Client: The target is a TetR-family regulatory protein from unclassified Lachnospiraceae.

Target sequence: MEKTNLDLRVRRTLRNIREAFYELIMEEDFHQISITELTKRADINRKTFYLHYNSLDDLVDEIEHEMAEKLMAEFEKDTSGNLDVSGCIRIFYNFLDSGSEVEQKLLCDPEYTFFYDKLTNDILSSPFFTAFYEATECPRTVRAFCVAVTAIFRAWIRDNRPVPIEQLIGYADQLITNGYNAVKKGD

Starting nanobody, with residues in both chains numbered sequentially as shown: QVQLVESGGGVVQAGGSLRLSCAASGSLITILYAAWYRQAPGNVRRLVAAITRARSLTNYEDSVRGRFTISRDNAENTVSLQMNSLKPEDTAIYYCNVEARRFGTVSFEDSWGQGTQVTVSS

Predicted structure:
Amino acid sequence: MEKTNLDLRVRRTLRNIREAFYELIMEEDFHQISITELTKRADINRKTFYLHYNSLDDLVDEIEHEMAEKLMAEFEKDTSGNLDVSGCIRIFYNFLDSGSEVEQKLLCDPEYTFFYDKLTNDILSSPFFTAFYEATECPRTVRAFCVAVTAIFRAWIRDNRPVPIEQLIGYADQLITNGYNAVKKGD
Amino acid sequence: QVQLVESGGGVVQAGGSLRLSCAASGSLITILYAAWYRQAPGNVRRLVAAITRARSLTNYEDSVRGRFTISRDNAENTVSLQMNSLKPEDTAIYYCNVEARRFGTVSFEDSWGQGTQVTVSS
Repeated sequence: MEKTNLDLRVRRTLRNIREAFYELIMEEDFHQISITELTKRADINRKTFYLHYNSLDDLVDEIEHEMAEKLMAEFEKDTSGNLDVSGCIRIFYNFLDSGSEVEQKLLCDPEYTFFYDKLTNDILSSPFFTAFYEATECPRTVRAFCVAVTAIFRAWIRDNRPVPIEQLIGYADQLITNGYNAVKKGD
Repeated sequence: QVQLVESGGGVVQAGGSLRLSCAASGSLITILYAAWYRQAPGNVRRLVAAITRARSLTNYEDSVRGRFTISRDNAENTVSLQMNSLKPEDTAIYYCNVEARRFGTVSFEDSWGQGTQVTVSS
């Protein structure tokens, strides 16, 4: 068996798994998606799926980690070393708004709160954000407040984008920055 | 469209080492599968090494197994090929190839680098 043919089969498998999963997410509730259904749609057998993923949850975790990595890379591209709260909100909301239909379903649909909570937890548990709330008198409350900022975006999507995103970013920035300054420890 | 920048090629004596690097442009690109190919003069392009994102599964051409190591760095969106114990037979143009996806689309992109020359002198 030629190595080149085996290599092309692996590429096709990885593509087919991802495409099939995204199609199924758009067609049915997540809890109804099975490995049997996914592998039938991807035109692979179950053994082939298990070469690459331990479970459906493992595939979901990979997708979440991909999004977290990209978002953290966007935060890190602001190399001034002075990325403030306003900049973080702007980066986060623009990232979410740029998602494809299936990506926005994963990020904003109430059925996928488990996905969004995992993504949010991964981002807010980073050293950058940990330092942000540890600079206050009430770190756990500030972290919870940052979680609430993400809910503002989801409500905006649900309400069919009632204002331009720049205005949403401005409102979110004012809400969290003024609250943060009220509980930030002294200089 | 994903653009790839290869680096690390050059001239080295037999028994030496080189490290090739391939960086994917764009902050929203995820590499699902990456490979290094090589093409010696007068020959077809052949697979050298490949790596998956899931489980970091690797595959190597028999002639480089144990000497070359493919690896990836998700934070830098790069794929590397560490080449040790180089032989004159390893002389070729090395090409990075990725199967990638951009956040905001559902499409995959098969992208190739421009190639970097590796020359191993006797």

Consultant: Every structure and every outcome discussed here is computed, taken from predicted models judged at the binding interface, and none of it is measured.

Client: Round one is F108E, in the binder's CDR3. Would it leave the binder binding the target any differently from the parent, which here is the starting design?

Consultant: Yes, it is predicted to bind more strongly, so F108E is carried forward. In the parent, F108 packs against the target's R15, R18 and E19. E108 keeps only the packing on R15 and sits close to the like-charged E19. Elsewhere, the binder's S27 and T30 gain H-bonds to the target's K77 and K70, while I29, Y60 and N77 each lose one. A negative side chain plausibly suits the positive R15, but the contacts are mixed and don't fully explain the gain.

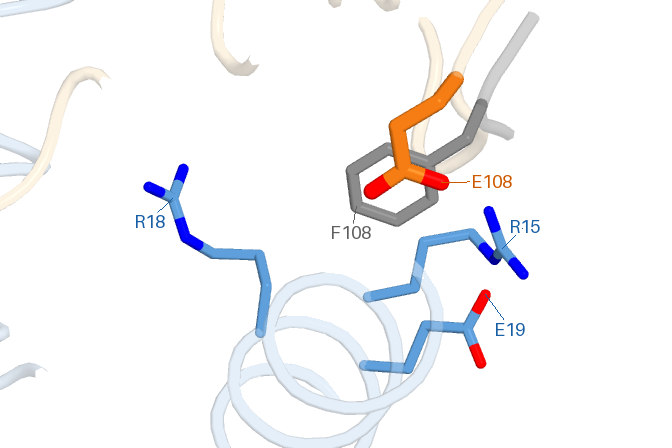
Close-up of F108E, with the old side chain in gray, the new one in orange and the target's R15, R18 and E19 in blue. Here and below, any dashes link polar atoms that lie close in one sampled model; the text goes by what most predictions agree on, which may be fewer bonds.

Client: The parent now carries F108E. If we introduce F103W+D110W, both in CDR3, should we expect the binder to improve?

Consultant: No, a decline is expected, and the parent stays. F103 already packs on the target's M67, F95, S98, G99, E103 and L107. W103 keeps all of that, adds K70, and H-bonds to S98 and to the backbone of F95. D110 only grazes the target's R11, whereas W110 packs on it. Meanwhile Y37 loses its H-bond to the target's D7, and Y33 its packing on V10. One possible reason is that W110 gives up a negative charge near the positive R11, but the paired edits can't be separated here.

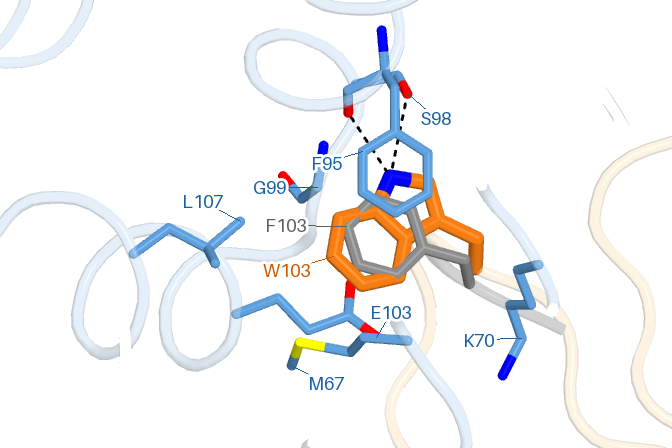
Close-up of F103W, with the target's M67, K70, F95, S98, G99, E103 and L107.

Client: Next is L28K+R55S, one edit in CDR1 and one in CDR2. Is this variant an improvement over the parent for binding the target?

Consultant: No, it's predicted to be a large step backward, so neither edit is kept. In the parent, L28 packs on the target's K70, E74 and F95. R55 packs on H52, and its side chain H-bonds to N54 and to the backbone of Y50 and L51. The variant's model never settles on a reliable placement, so its new contacts can't be read. Serine is probably too short to replace arginine's set of contacts, though lysine's charge at 28 may matter as well.

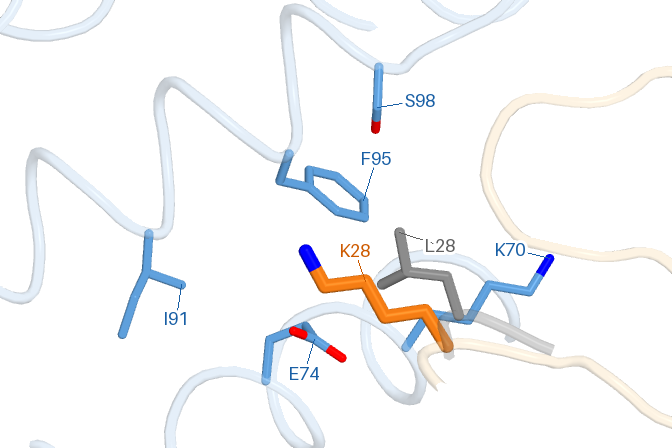
Close-up of L28K, laid onto the earlier design's pose, with the target's K70, E74, I91, F95 and S98.

Client: Here's a claim about T30E+A54F, in CDR1 and CDR2: the variant and the parent bind the target about equally. True or false?

Consultant: False; the variant is predicted to bind much worse, and the parent is unchanged. T30 packs on the target's E66 and H-bonds to K70, while the small A54 packs on Y53. With both edits in, the predicted placement is too uncertain to interpret. E30 would bring a negative charge toward the negative E66, a likely source of repulsion, but the bulk of F54 could be at fault instead.

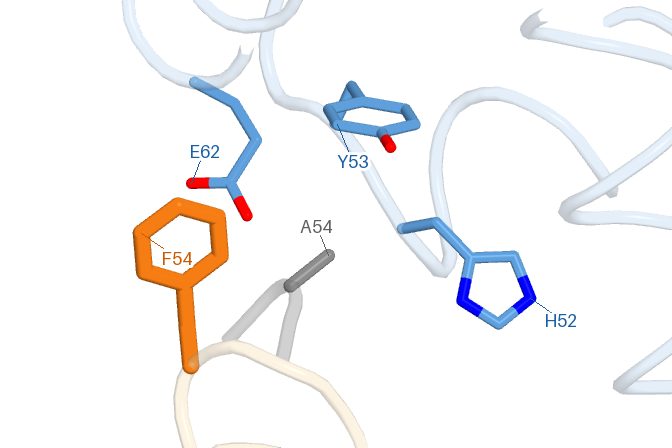
Close-up of A54F, laid onto the earlier design's pose, with the target's H52, Y53 and E62.

Client: Would L28E+F103L, in CDR1 and CDR3, leave the binder binding the target any differently from the parent?

Consultant: Yes, far more weakly, according to the predictions, so the parent holds. L28 rests on the target's K70, E74 and F95, and F103 covers a wider patch: M67, F95, S98, G99, E103 and L107. The model gives no trustworthy view of either replacement. The pair swaps a greasy side chain for a charged one and an aromatic ring for a smaller side chain, which probably weakens the grip around F95. Their separate shares are unknown.

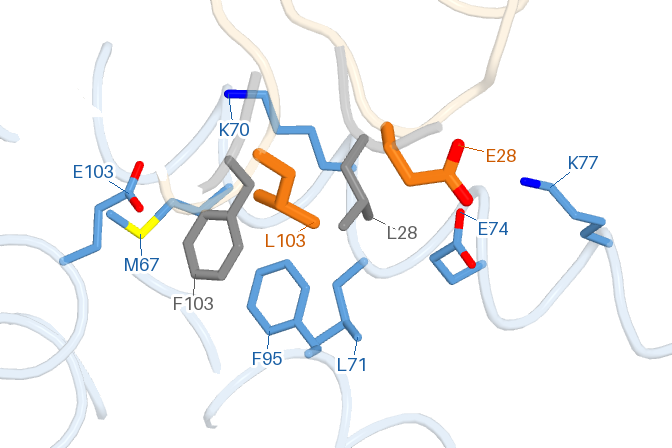
Close-up of L28E and F103L, laid onto the earlier design's pose, with the target's M67, K70, L71, E74, K77, F95 and E103.

Client: If we introduce R53K+L57S, both in CDR2, should we expect the binder to improve?

Consultant: No, a steep decline is expected, and both edits are dropped. R53 forms salt bridges with the target's E62, E66 and E69, and L57 packs on H52. The variant has no dependable pose. Lysine keeps the positive charge, so charge alone doesn't account for the drop. Serine does give up greasy surface at 57, but the contacts don't show which edit matters more.

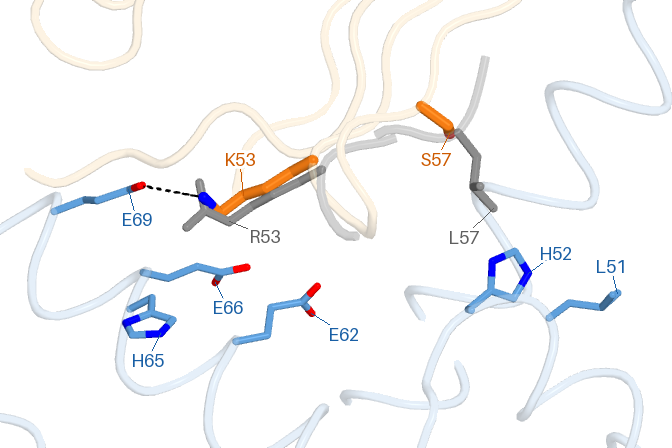
Close-up of R53K and L57S, with the target's L51, H52, E62, H65, E66 and E69.

Client: Is S27D+L57F, in CDR1 and CDR2, an improvement over the parent for binding the target?

Consultant: No, it's predicted to fall far behind, so the parent remains. S27 H-bonds to the target's K77. D27 forms a salt bridge with K77 instead, but also sits near the like-charged E74. F57 makes no lasting contact with the target, where L57 packs on H52, and the neighboring L28 loses its packing on K70. The new salt bridge may be offset by repulsion from E74, though that hardly explains so large a drop.

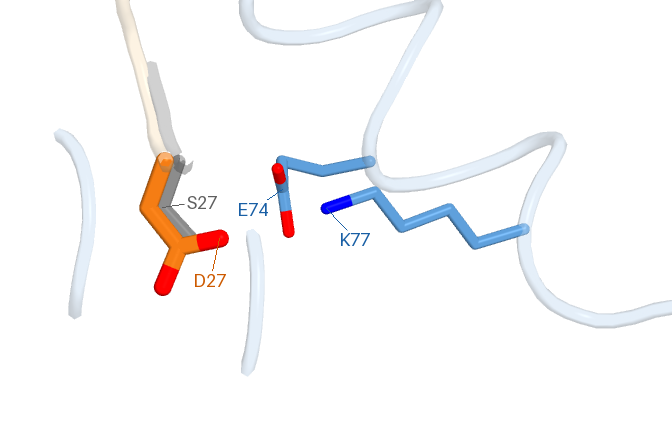
Close-up of S27D, with the target's E74 and K77.

Client: Claim: the Y33E+G104H variant, edited in CDR1 and CDR3, and the parent bind the target about equally. True or false?

Consultant: False; the variant is predicted to bind far worse, and nothing is carried forward. Y33 H-bonds to the target's D7 and packs on D7, V10 and R11, while G104 H-bonds to E103 through its own backbone. The replacements have no reliable modelled position. E33 would put a negative charge beside the negative D7 and remove an aromatic ring, a plausible cause. H104 also adds bulk, so the blame stays shared.

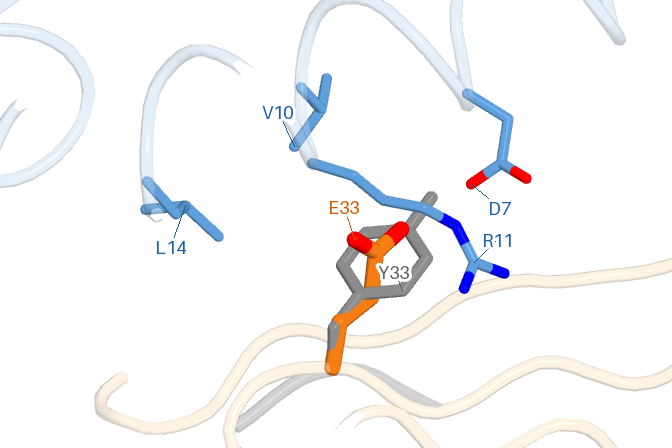
Close-up of Y33E, laid onto the earlier design's pose, with the target's D7, V10, R11 and L14.

Client: D110W now comes alone, on the same parent. Would it leave the binder binding the target any differently?

Consultant: Yes, much more weakly, by prediction, so D110 stays. W110 packs on the target's R11, which D110 only grazes, and the binder's R101 gains a salt bridge with E66. Against that, Y37 loses its H-bond to D7, Y33 its packing on V10, and R53 its packing on E62. The likely reason is that a neutral, bulky ring is a poor trade for a negative charge near R11.

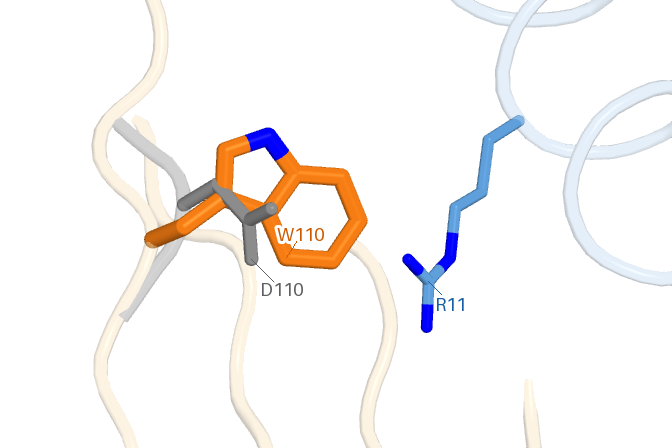
Close-up of D110W, with the target's R11.

Client: If we introduce R101Y+F103W, both in CDR3, should we expect the binder to improve?

Consultant: No, a large decline is expected, and the parent stands. R101 packs on the target's R18 despite their like charges, and F103 covers the patch around F95. The variant's pose can't be trusted, so its contacts say little. Tyrosine removes the charge clash with R18, which ought to help, so the contacts leave this result unexplained.

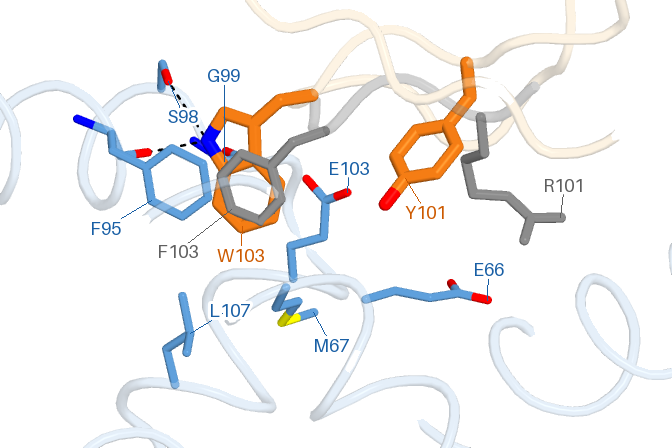
Close-up of R101Y and F103W, with the target's E66, M67, F95, S98, G99, E103 and L107.

Client: Is F103W+E108G, again in CDR3, an improvement over the parent for binding the target?

Consultant: No, it's predicted to be a major step backward, and the parent keeps F103 and E108. W103 makes the broad contacts seen in round two, including the H-bonds to S98 and the backbone of F95. At 108, glycine scarcely reaches the target's R15, on which E108 packs. S107 gains an H-bond to E19, while S27 loses its H-bond to K77. Glycine has no side chain to offer R15, which may be part of the cause.

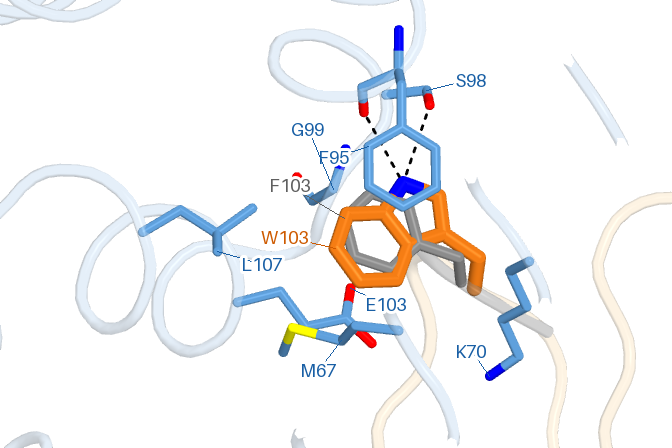
Close-up of F103W in the variant that also carries E108G, with the target's M67, K70, F95, S98, G99, E103 and L107.

Client: Take F103W by itself. Claim: the variant and the parent bind the target about equally. True or false?

Consultant: True, about equally, as far as the predictions can tell, so the parent stays as it is. W103 holds everything F103 touches, adds K70, and H-bonds to S98 and the backbone of F95. The binder's A54 also picks up packing on H52. Both side chains are large aromatics, which probably explains why they are interchangeable here. This also suggests that F103W isn't what sinks rounds two and eleven.

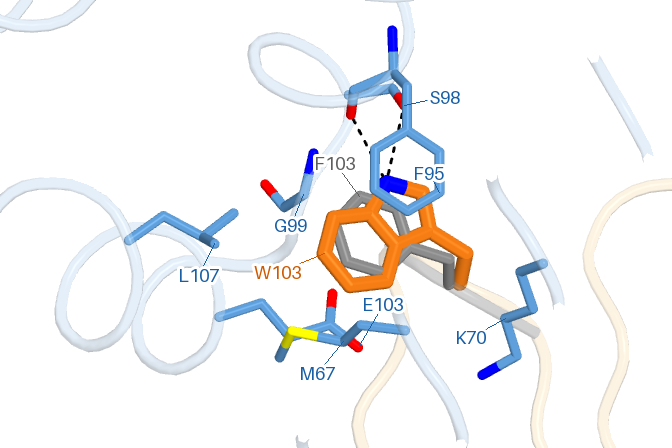
Close-up of F103W as a single edit, with the target's M67, K70, F95, S98, G99, E103 and L107.

Client: Would I29D, a single edit in CDR1, leave the binder binding the target any differently from the parent?

Consultant: Yes, far more weakly, on the predictions, so I29 is retained. I29 has only marginal contact with the target's K70, and the model gives D29 no dependable position. A negative charge near K70 might look helpful, so the contacts don't explain the loss.

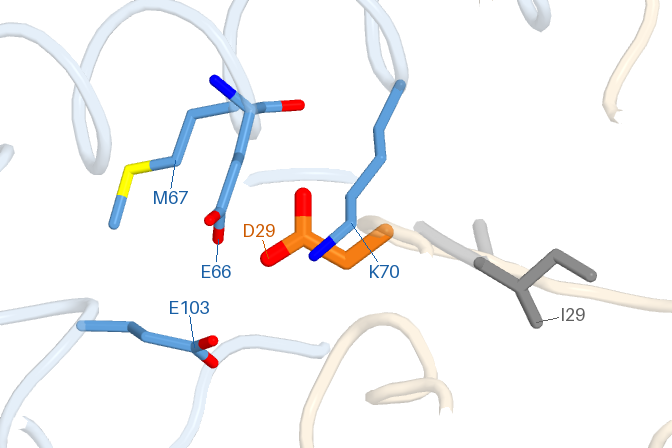
Close-up of I29D, laid onto the earlier design's pose, with the target's E66, M67, K70 and E103.

Client: If we introduce A54P+F103W, in CDR2 and CDR3, should we expect the binder to improve?

Consultant: Yes, improvement is expected, and both edits join F108E in the parent. A54 packs only on the target's Y53, while P54 reaches L14 and H52 as well. W103 makes the same contacts as before, and L47 gains packing on K3. Since F103W alone is predicted to be on par, the gain points toward A54P, or toward the two together. Proline's larger nonpolar surface is a reasonable explanation.

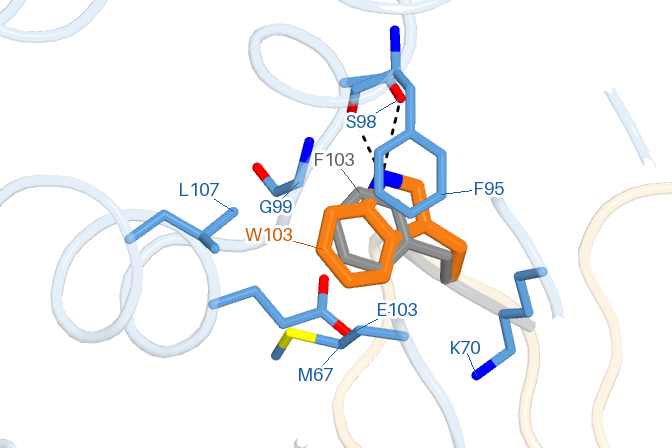
Close-up of F103W in the variant that also carries A54P, with the target's M67, K70, F95, S98, G99, E103 and L107.

Client: Is R101L+E108F, both in CDR3, an improvement over this new parent? The second edit restores the starting residue at 108.

Consultant: Yes, a predicted improvement, so both are carried forward, alongside A54P and F103W. L101 still packs on the target's R18 but no longer sets a positive charge against it. F108 packs on R15, R18 and E19 again, where E108 touches R15 and sits near the like-charged E19. Some contacts go: S27 with K77, L47 with K3, and R53's packing on E62. Relief of like-charge repulsion is a plausible reason, but the two edits can't be credited separately.

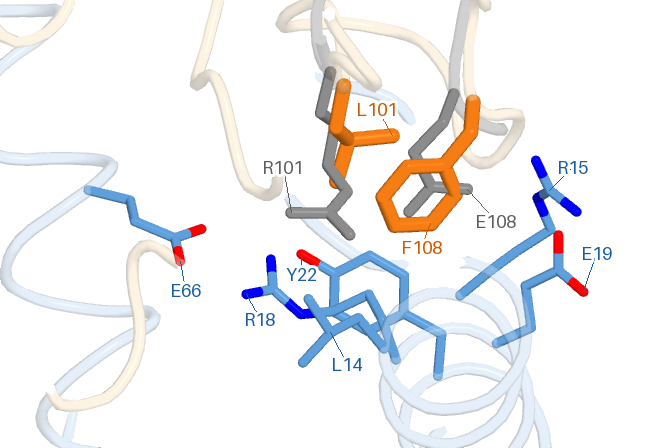
Close-up of R101L and E108F, with the target's L14, R15, R18, E19, Y22 and E66.

Client: Claim: the L28N+L57P variant, edited in CDR1 and CDR2, and the parent bind the target about equally. True or false?

Consultant: False; the variant is predicted to bind far worse, and the parent is kept. N28 only skims the target's K70, whereas L28 packs on K70, E74 and F95. P57 has no stable contact, and L57 has little to lose. R53 picks up contacts with H52 and Y53 but loses its packing on E66, and Y33 loses V10 and L14. Polar asparagine is probably a poor substitute for leucine beside F95, though L57P may contribute.

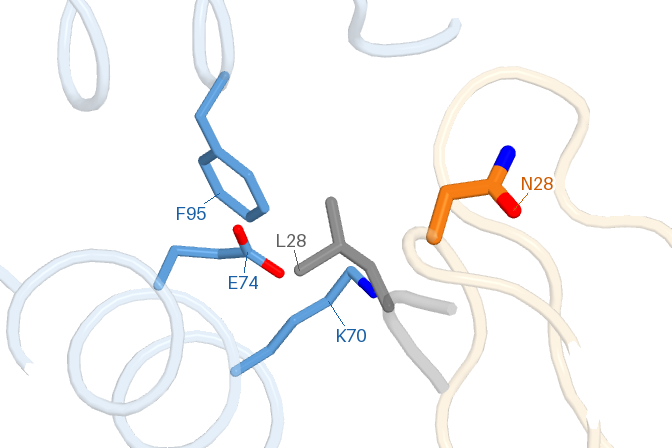
Close-up of L28N, with the target's K70, E74 and F95.

Client: Would I29F+R55F, in CDR1 and CDR2, leave the binder binding the target any differently from the parent?

Consultant: Yes, more weakly, the predictions say, so both edits are left out. F55 packs on the target's L51, H52, Y53 and N54, but phenylalanine can't replace R55's side-chain H-bonds to N54 and the backbone of Y50. F29 has the same marginal contact with K70 as I29, and S27 regains its H-bond to K77. The lost H-bonds are the likelier cause, though the edits come as a pair.

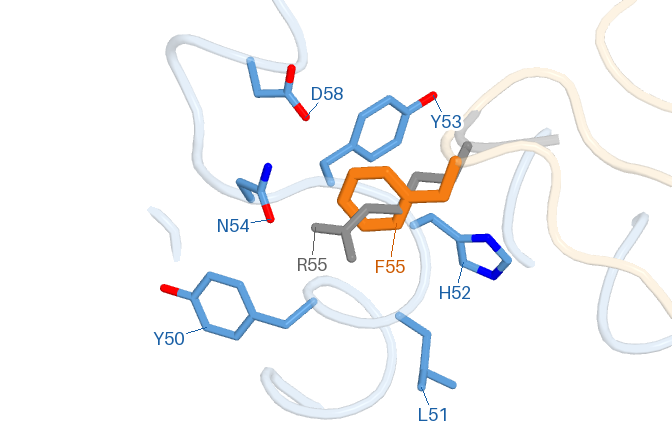
Close-up of R55F, with the target's Y50, L51, H52, Y53, N54 and D58.

Client: If we introduce R53W+L101E, in CDR2 and CDR3, should we expect the binder to improve?

Consultant: No, a decline is expected, and the parent is unchanged. W53 hardly meets the target's L14 and gives up R53's salt bridges with E62, E66 and E69. E101 H-bonds to Y22 and packs on it, but lies near the like-charged E66 and E103. P54 also shifts off L14 and H52 onto E62. Both edits make the binder more negative overall beside acidic target residues, a likely but shared cause.

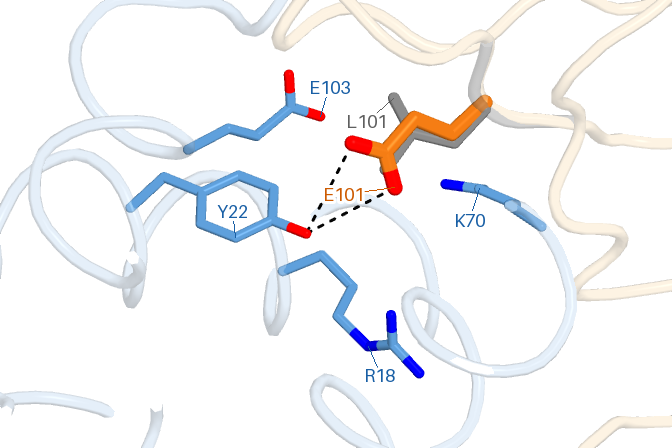
Close-up of L101E, with the target's R18, Y22, K70 and E103.

Client: Which design is the overall best, and what is its sequence?

Consultant: It is the round-fifteen variant, which differs from the start by A54P, R101L and F103W, with F108 back in place. It is predicted to bind far better than the starting design.

Final design: QVQLVESGGGVVQAGGSLRLSCAASGSLITILYAAWYRQAPGNVRRLVAAITRPRSLTNYEDSVRGRFTISRDNAENTVSLQMNSLKPEDTAIYYCNVEALRWGTVSFEDSWGQGTQVTVSS

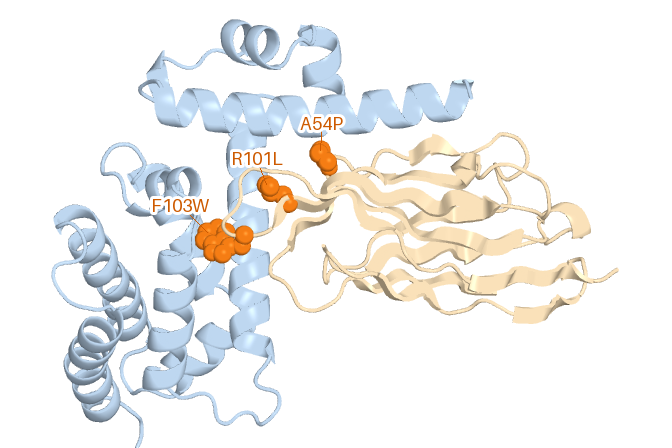
The whole final complex, with the target in pale blue, the binder in pale orange and the side chains that differ from the start as orange spheres.

Client: So what does this target want from a binder?

Consultant: The predictions favor matching each part of its surface.

Around the target's F95, they favor a large aromatic at 103, where F and W are about equal, and a greasy L28. K, E and N at 28 all fare far worse, though always alongside another edit.

Facing the acidic E62, E66 and E69, they favor arginine at 53. K and W both lose ground there, again in pairs. R55 suits the loop around N54 through its H-bonds, and neither S nor F holds up in paired edits. P54 adds compact nonpolar packing nearby, and L57 is best left alone, since S, F and P all come with large declines.

Near D7 and R11, keep Y33 and D110. The case for D110 is firmer, because D110W fails on its own. I29D also fails alone, for reasons the contacts don't show.

Toward R18, a neutral, greasy L101 looks better than arginine, though its gain arrives together with E108F. Position 108 depends on its surroundings: E is favored over F in the starting design, yet F returns successfully with R101L, while G does poorly in a pair.

What to avoid, then, is like charge against like, polar or charged side chains in place of L28, and the loss of the arginines that meet the acidic helix and the N54 loop.